The target, a putative orfan protein from Tupanvirus: MEKFPEDFTAEALRNKLDGSTDKCLSKYREKIYNGFKCATTNYFEIHIDKDYSDYINHLMNRELRQVGLQGQINVRIEEYIVGGENDPEFQEFTERYLIIKPLKID

The starting binder, a nanobody (VHH): QVQLQESGGGLVQAGGSLRLSCKASGIPLDELVNTWYRQAPGKERELVALILPSGNTYTVDSVKGRFTISRDNVQNTVYLEMNNLKPEDTAVYYCNARRPSLGLDYWGQGTQVTVSS

Predicted complex (target, then binder):
């Protein structure tokens, strides 16, 4: 390739980011609302993948604040027994959650 | 109310295939760890395979390469595809969904798989 094509521009790169952000926000807005419908306490949590970045959380929290809520990323190590009774083995997995709860009133 | 319903069990000849299904209602399965267990008569229940909320999977060595766990989040259903079945795979297969950090632990009623020689 002798030179970059004309479509390799900062504007094109920004447009890819904006489109990806909109898709991610839409995906997680639906997951959050579904988690709310299943909630049995004054808070709930949903599983989030790596695409739920700190930047996405910042943007999502602007929306959550409008309805009196906040979201906090929580990373946990989950451990499972996968061996038999006589030869137990453990598997550990790192999983990411978003905890949604009411805003504190202060 | 959370319910898990297994289906797809039955009688099959050795070398055959079956696909088990576990349909859930009342909770999204992709918020839980989904596990297939099996229990043969007179034996302890043993883990066969699991799938995490992330979609990562684990399958025990005795069935690795023959059994595949997967999940359809739209149908809220977890599957166990079992190939090259052997008589030692004969058991009641149970679907489980749990989130240990929240103390959630749900079980289905089980489905019988019988592999004849």
């Amino acid at each position: 390739m002798e030179k970059f094509p004309e479509d390799f521009t900062a504007e094109a790169l920004r447009n890819k980011l904006d489109g990806s952000t909109d898709k991610c926000l839409s995906k997680y807005r639906e997951k959050i609302y579904n988690g709310f419908k299943c909630a049995t306490t004054n808070y709930f949590e949903i599983h989030i993948d790596k695409d739920y970045s700190d930047y996405i959380n910042h943007l999502m929290n602007r929306e959550l604040r409008q309805v009196g809520l906040q979201g906090q990323i929580n990373v946990r190590i989950e451990e499972y027994i996968v061996g038999g009774e006589n030869d137990p083995e453990f598997q550990e997995f790192t999983e990411r959650y978003l905890i949604i709860k009411p805003l504190k009133i202060d | 109310q959370v319910q898990l319903q297994e289906s797809g069990g039955g009688l099959v000849q050795a070398g055959g295939s079956l696909r088990l299904s576990c349909k859930a209602s009342g909770i999204p399965l992709d918020e839980l760890v989904n596990t297939w267990y099996r229990q043969a008569p007179g034996k302890e229940r043993e883990l066969v395979a699991l799938i995490l909320p992330s979609g990562n999977t684990y399958t025990v060595d005795s069935v690795k390469g023959r059994f595949t766990i997967s999940r359809d989040n739209v149908q809220n259903t977890v599957y166990l595809e079992m190939n090259n079945l052997k008589p030692e795979d004969t058991a009641v297969y149970y679907c489980n969904a749990r989130r240990p950090s929240l103390g959630l632990d749900y079980w289905g009623q089980g489905t019988q798989v019988t592999v004849s020689s």

The site on the target is mostly strands, which mix aromatic side chains (H47, Y80, F90, F93, Y97) and aliphatic ones (I46, I81, V82) with acids (E45, E78, E79, E95). It also takes in a helical patch (K31, N34, G35, C38) and the loop residues G83, E85 and N86.

All structures and changes in binding here come from computation, not experiment. Each round makes replacements in the template, the best design so far. Residues are numbered sequentially along each chain, not by an antibody scheme, and CDR1, CDR2 and CDR3 are the nanobody's variable loops.

## Round 1

Q: The model cannot place the starting binder reliably, so its contacts are unknown. What does L52->Q in CDR2 do?

A: Predicted binding is about the same, and the template stays. Q52 lies against target F93 and hydrogen-bonds to target E95, but these contacts bring no clear gain.

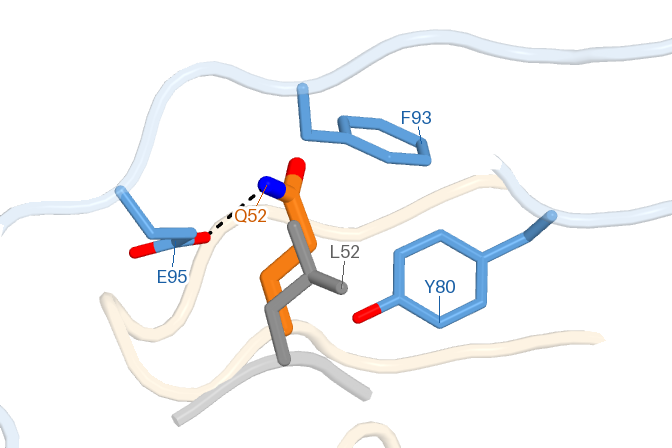
L52->Q, with the old side chain in gray, the new one in orange, and target Y80, F93 and E95 in blue. Each close-up shows one of several predicted models, with close polar atoms joined by dashes; only those that persist from model to model count as bonds in the text.

## Round 2

Q: P53->T/R99->E removes a CDR2 proline and reverses a CDR3 charge. How does the pair fare?

A: It makes a poorer predicted binder, with no reliable pose. An added acid may be unwelcome at this acidic site, though either replacement could be responsible.

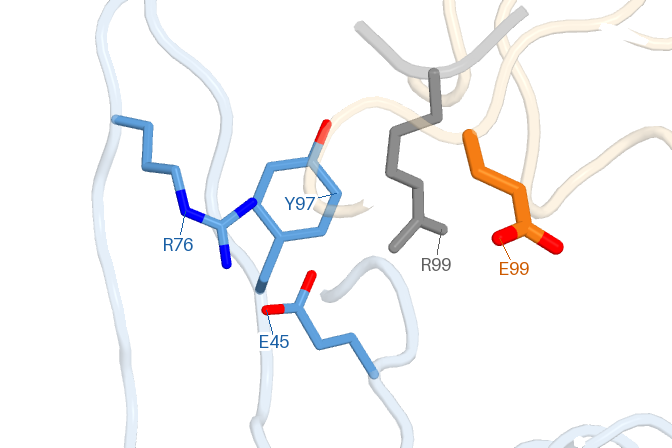
R99->E beside target E45, R76 and Y97.

## Round 3

Q: What follows from G26->E/P100->E, which puts one acid in CDR1 and another in CDR3?

A: By the model, binding is less likely. The pose remains uncertain, so repulsion from the target's acids is only a possibility.

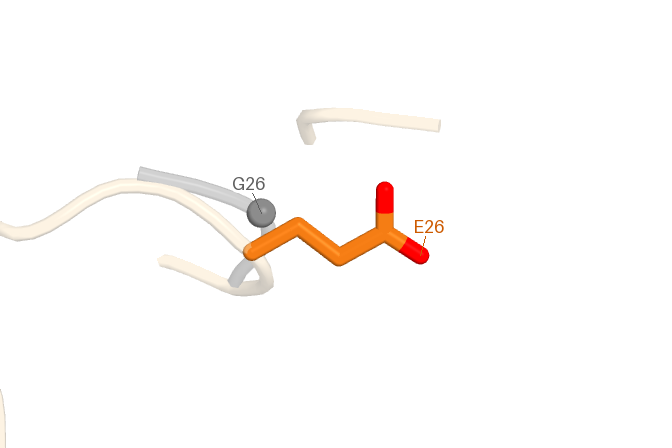
G26->E, with the old binder laid onto the new pose and no target residue near enough to draw.

## Round 4

Q: Y58->N/S101->D trades a CDR2 ring for an amide and a CDR3 hydroxyl for an acid. What is the effect?

A: The variant is a poorer predicted binder. Without dependable contacts, the loss of the ring cannot be weighed against the added charge.

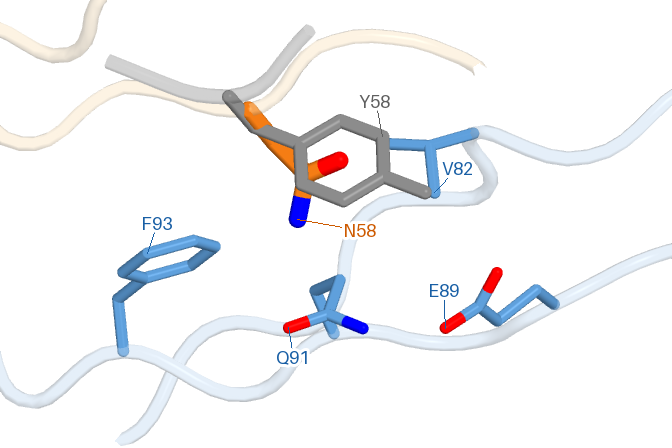
Y58->N near target V82, E89, Q91 and F93.

## Round 5

Q: G26->A/L50->I adds a methyl group in CDR1 and moves a side-chain branch in CDR2. What happens?

A: Predicted binding is essentially unchanged, and neither replacement is kept. These mild changes leave the binder without a settled position.

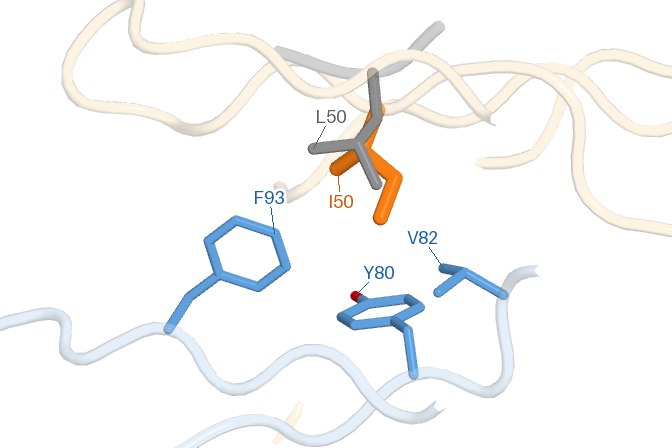
L50->I near target Y80, V82 and F93.

## Round 6

Q: What comes of E31->F, an aromatic ring in place of a CDR1 acid?

A: The model finds this design less likely to bind. There are no trustworthy contacts to explain why.

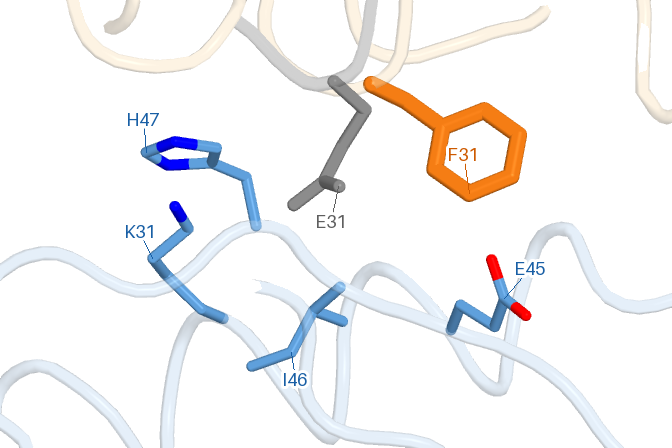
Binder E31->F beside target K31, E45, I46 and H47.

## Round 7

Q: P53->S puts a small polar residue in place of the CDR2 proline. How does it compare with the template?

A: It is a poorer predicted binder, again without a dependable pose. Proline restricts the backbone, so its removal may loosen a useful loop shape.

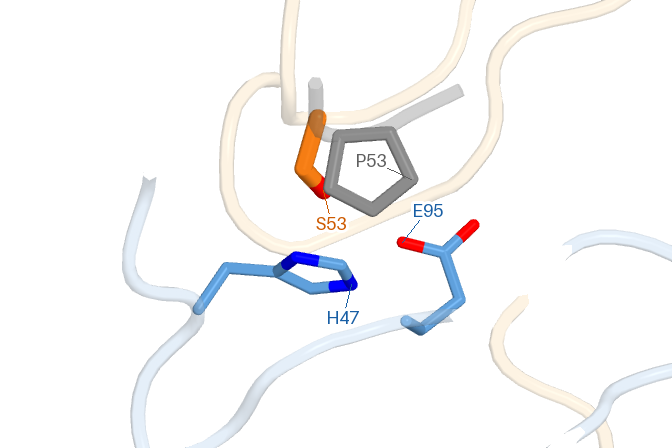
P53->S near target H47 and E95.

## Round 8

Q: E31->W replaces the CDR1 acid with the largest aromatic side chain. What is the result?

A: Binding is predicted to be less likely, and the placement stays unresolved. Taken with round 6, this suggests that a bulky ring does not suit binder position 31.

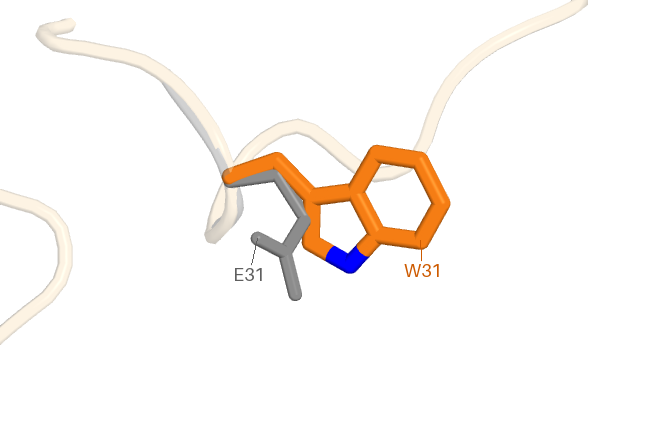
E31->W, with the old binder superimposed on the new pose and no target residue within drawing range.

## Round 9

Q: What does P53->L/S54->L, two neighbouring leucines in CDR2, do?

A: It yields a poorer predicted binder that the model cannot place securely. Lost rigidity or added bulk could be the cause. The starting design is still the template.

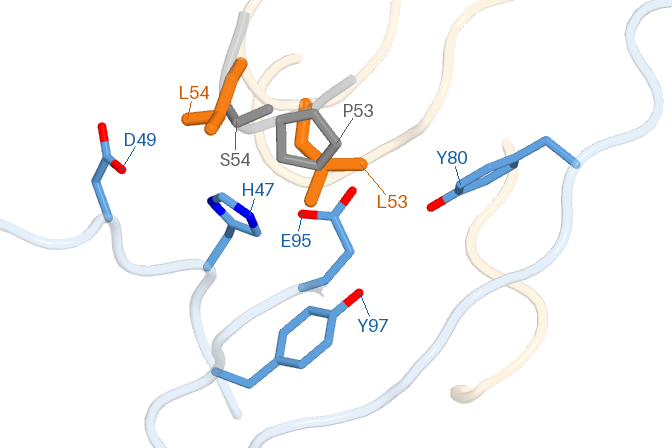
P53->L/S54->L among target H47, D49, Y80, E95 and Y97.

## Round 10

Q: E31->L/S54->G turns the CDR1 acid into an aliphatic residue and removes a CDR2 side chain. How does the design fare?

A: It is a far better predicted binder and becomes the template. The pose is now well defined: L31 nestles against target E45, I46, H47 and Y97, while the backbone of G54 hydrogen-bonds to target E95.

Leucine probably supplies nonpolar packing where glutamate would face another acid, and glycine may let CDR2 bend to make its bond. This round cannot divide the credit between them.

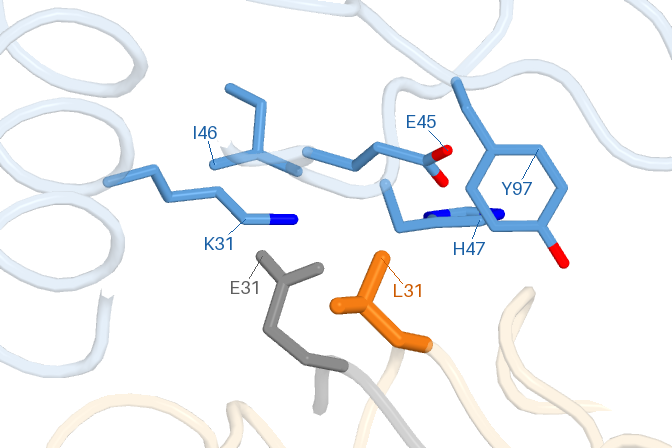
Binder E31->L among target K31, E45, I46, H47 and Y97.

## Round 11

Q: Binder L31 touches target E45, I46, H47 and Y97, and binder G54 bonds to target E95. What happens when L31->F/G54->A enlarges both?

A: The design is far less likely to bind, by the model, and the defined pose is lost. The ring may fit badly, the alanine may resist a backbone shape open to glycine, or both.

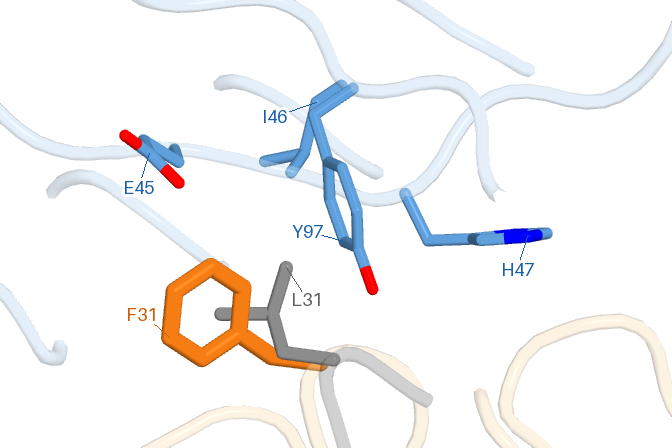
L31->F beside target E45, I46, H47 and Y97.

## Round 12

Q: L31->Q keeps G54 and changes only the leucine that rests on target E45, I46, H47 and Y97. What does a polar side chain of similar size do?

A: The result is a far poorer predicted binder with no reliable placement. G54 is therefore not enough in this setting. Since glutamine is also uncharged, leucine's nonpolar surface seems to matter beyond simply removing the original acid.

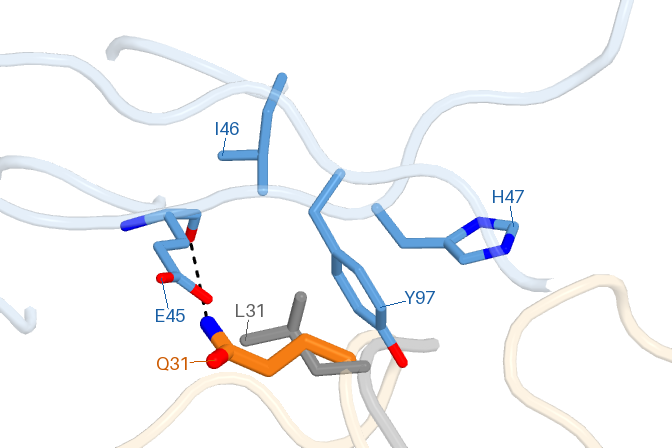
L31->Q beside target E45, I46, H47 and Y97.

## Round 13

Q: In CDR3, R99 forms salt bridges with target E45 and E78, lies along target E78 and Y97, and sits near the like charge of target R76. What does R99->I do?

A: Modelled binding becomes far less likely, and the pose turns uncertain. The salt bridges apparently outweigh any repulsion from target R76, and a short, uncharged isoleucine cannot replace them.

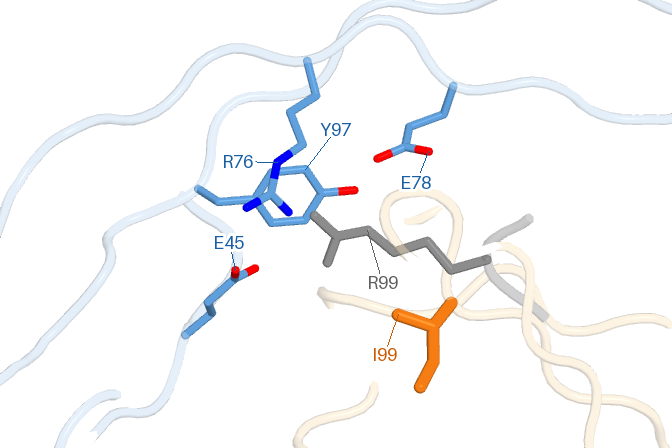
R99->I, with the variant laid onto the earlier design's pose, near target E45, R76, E78 and Y97.

## Round 14

Q: V33 in CDR1 rests against target Y80 and F93. How does V33->N compare?

A: It is a far poorer predicted binder. N33 still touches target F93 and gains a hydrogen bond to the backbone of target E79, but no longer meets target Y80. That bond probably cannot repay the lost packing and the cost of taking an amide out of water.

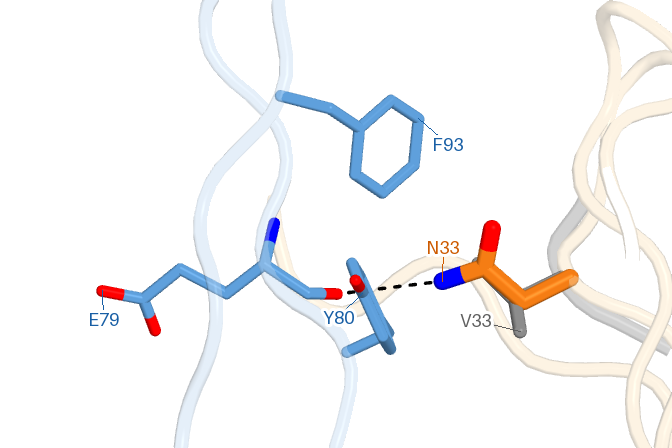
V33->N near target E79, Y80 and F93.

## Round 15

Q: P28 in CDR1 contacts C38 on the target's helix. What comes of P28->L?

A: The model rates this design more likely to bind, and it becomes the template. L28 lies against target N34 and G35 instead of C38. Because glycine has no side chain, the helix plausibly offers a shallow spot that the longer leucine can cover.

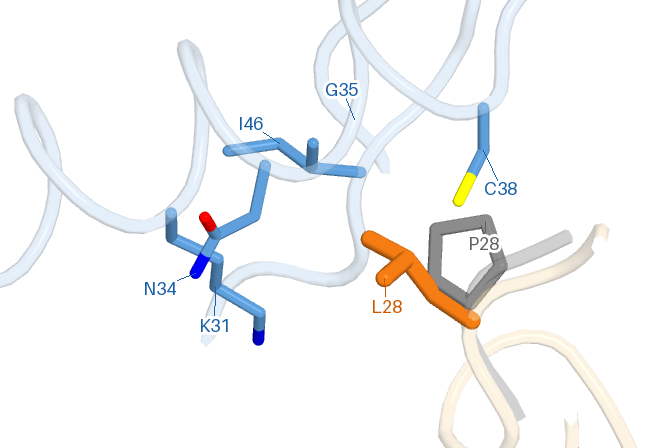
P28->L beside target K31, N34, G35, C38 and I46.

## Round 16

Q: P53 in CDR2 sits against target H47, F93 and E95. What is the effect of P53->V, which keeps it small and nonpolar?

A: Binding is far less likely in the prediction. V53 touches target H47, Y80, E95 and Y97, but not F93. Elsewhere, binder V33, L47 and L50 lose their contacts with target F93, V82 and Y80, respectively.

Proline may hold CDR2 in a shape that seats the surrounding residues, which would fit the poorer predictions for every variant lacking it.

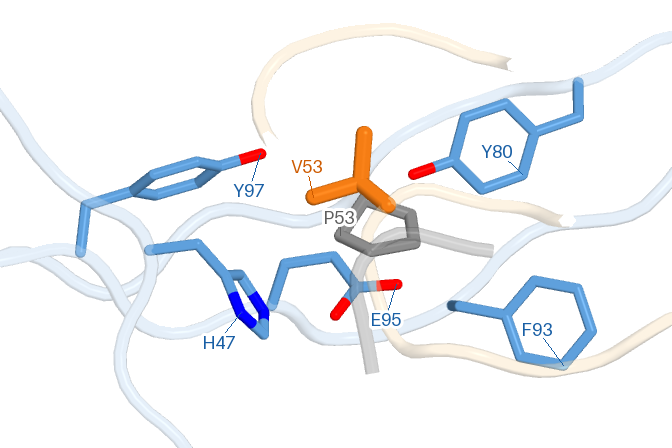
P53->V among target H47, Y80, F93, E95 and Y97.

## Round 17

Q: P100 in CDR3 only grazes target E79. What does P100->I do?

A: It gives a better predicted binder, carried forward as the template. I100 packs against target E79, I81 and F90, although binder L47 loses touch with target V82. The added nonpolar contact probably outweighs that loss.

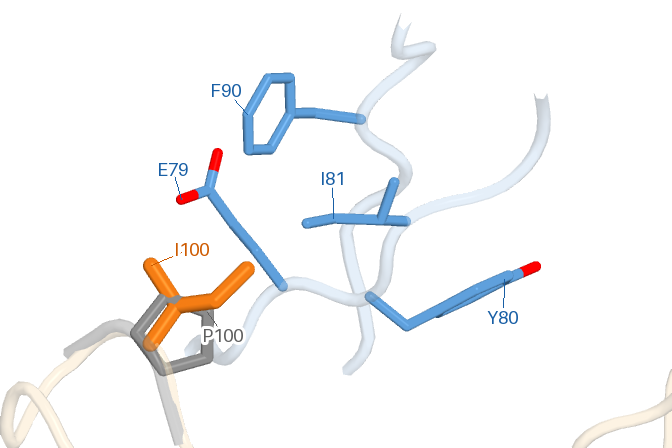
P100->I near target E79, Y80, I81 and F90.

## Round 18

Q: Binder I100 meets an acid, target E79, as well as the nonpolar target residues I81 and F90. How does I100->K fare?

A: It is less likely to bind, by the model, so isoleucine stays. K100 forms a salt bridge with target E79 and still reaches target F90, but gives up target I81. Nonpolar packing appears to be worth more here than a charge pair.

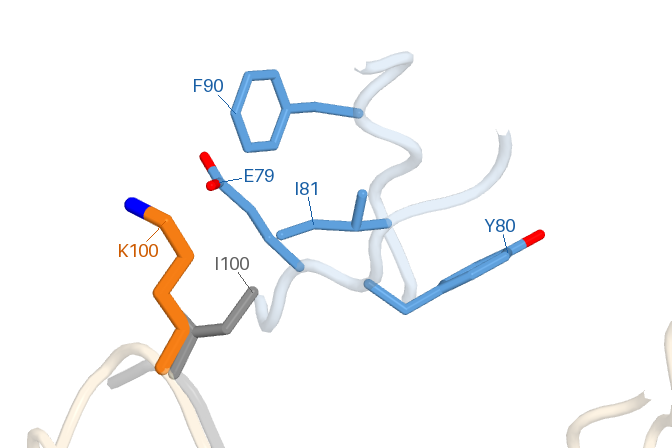
I100->K near target E79, Y80, I81 and F90.

## The resulting design

The best design overall carries P28->L/E31->L/S54->G/P100->I: QVQLQESGGGLVQAGGSLRLSCKASGILLDLLVNTWYRQAPGKERELVALILPGGNTYTVDSVKGRFTISRDNVQNTVYLEMNNLKPEDTAVYYCNARRISLGLDYWGQGTQVTVSS

It is a far better predicted binder than the start, and its interface is modelled with confidence.

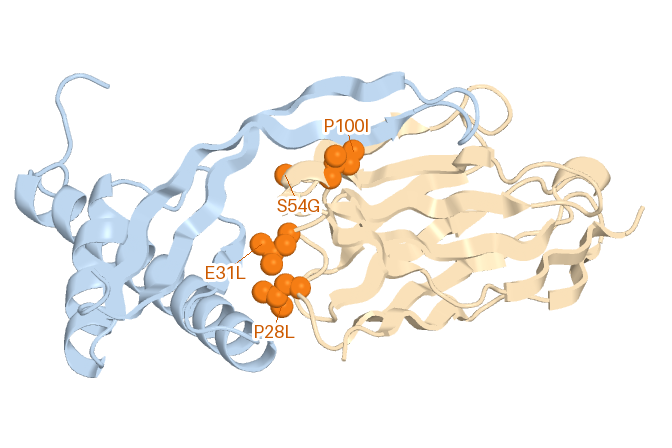
The whole final complex, with the target in pale blue, the binder in pale orange, and the side chains that differ from the start as orange spheres.

## What the predictions favor

In CDR1, the predictions favor aliphatic side chains: L28 on the target's helix, L31 against target E45, I46, H47 and Y97, and V33 on target Y80 and F93. In CDR2 they favor a rigid P53. Its neighbour G54 bonds to target E95, though that glycine's contribution is never isolated. In CDR3 they favor a positive R99 to pair with target E45 and E78, followed by a nonpolar I100 to reach target I81 and F90.

Other modelled contacts are less well tested. Binder L50, L52, Y58 and R98 together cover target Y80, I81, V82 and F93. Binder D30 pairs with target K31, and binder S101 hydrogen-bonds to target E78. From the nanobody framework, E44 hydrogen-bonds to target N86 and R45 pairs with target E85.

The predictions argue against large rings at binder position 31, polar amides at 31 or 33, and any loss of P53 or R99. Every variant with a new acid in CDR3 is also a poorer predicted binder, although each carries a second replacement. At binder positions 33 and 100, the model prefers keeping nonpolar packing to trading part of it for a hydrogen bond or salt bridge.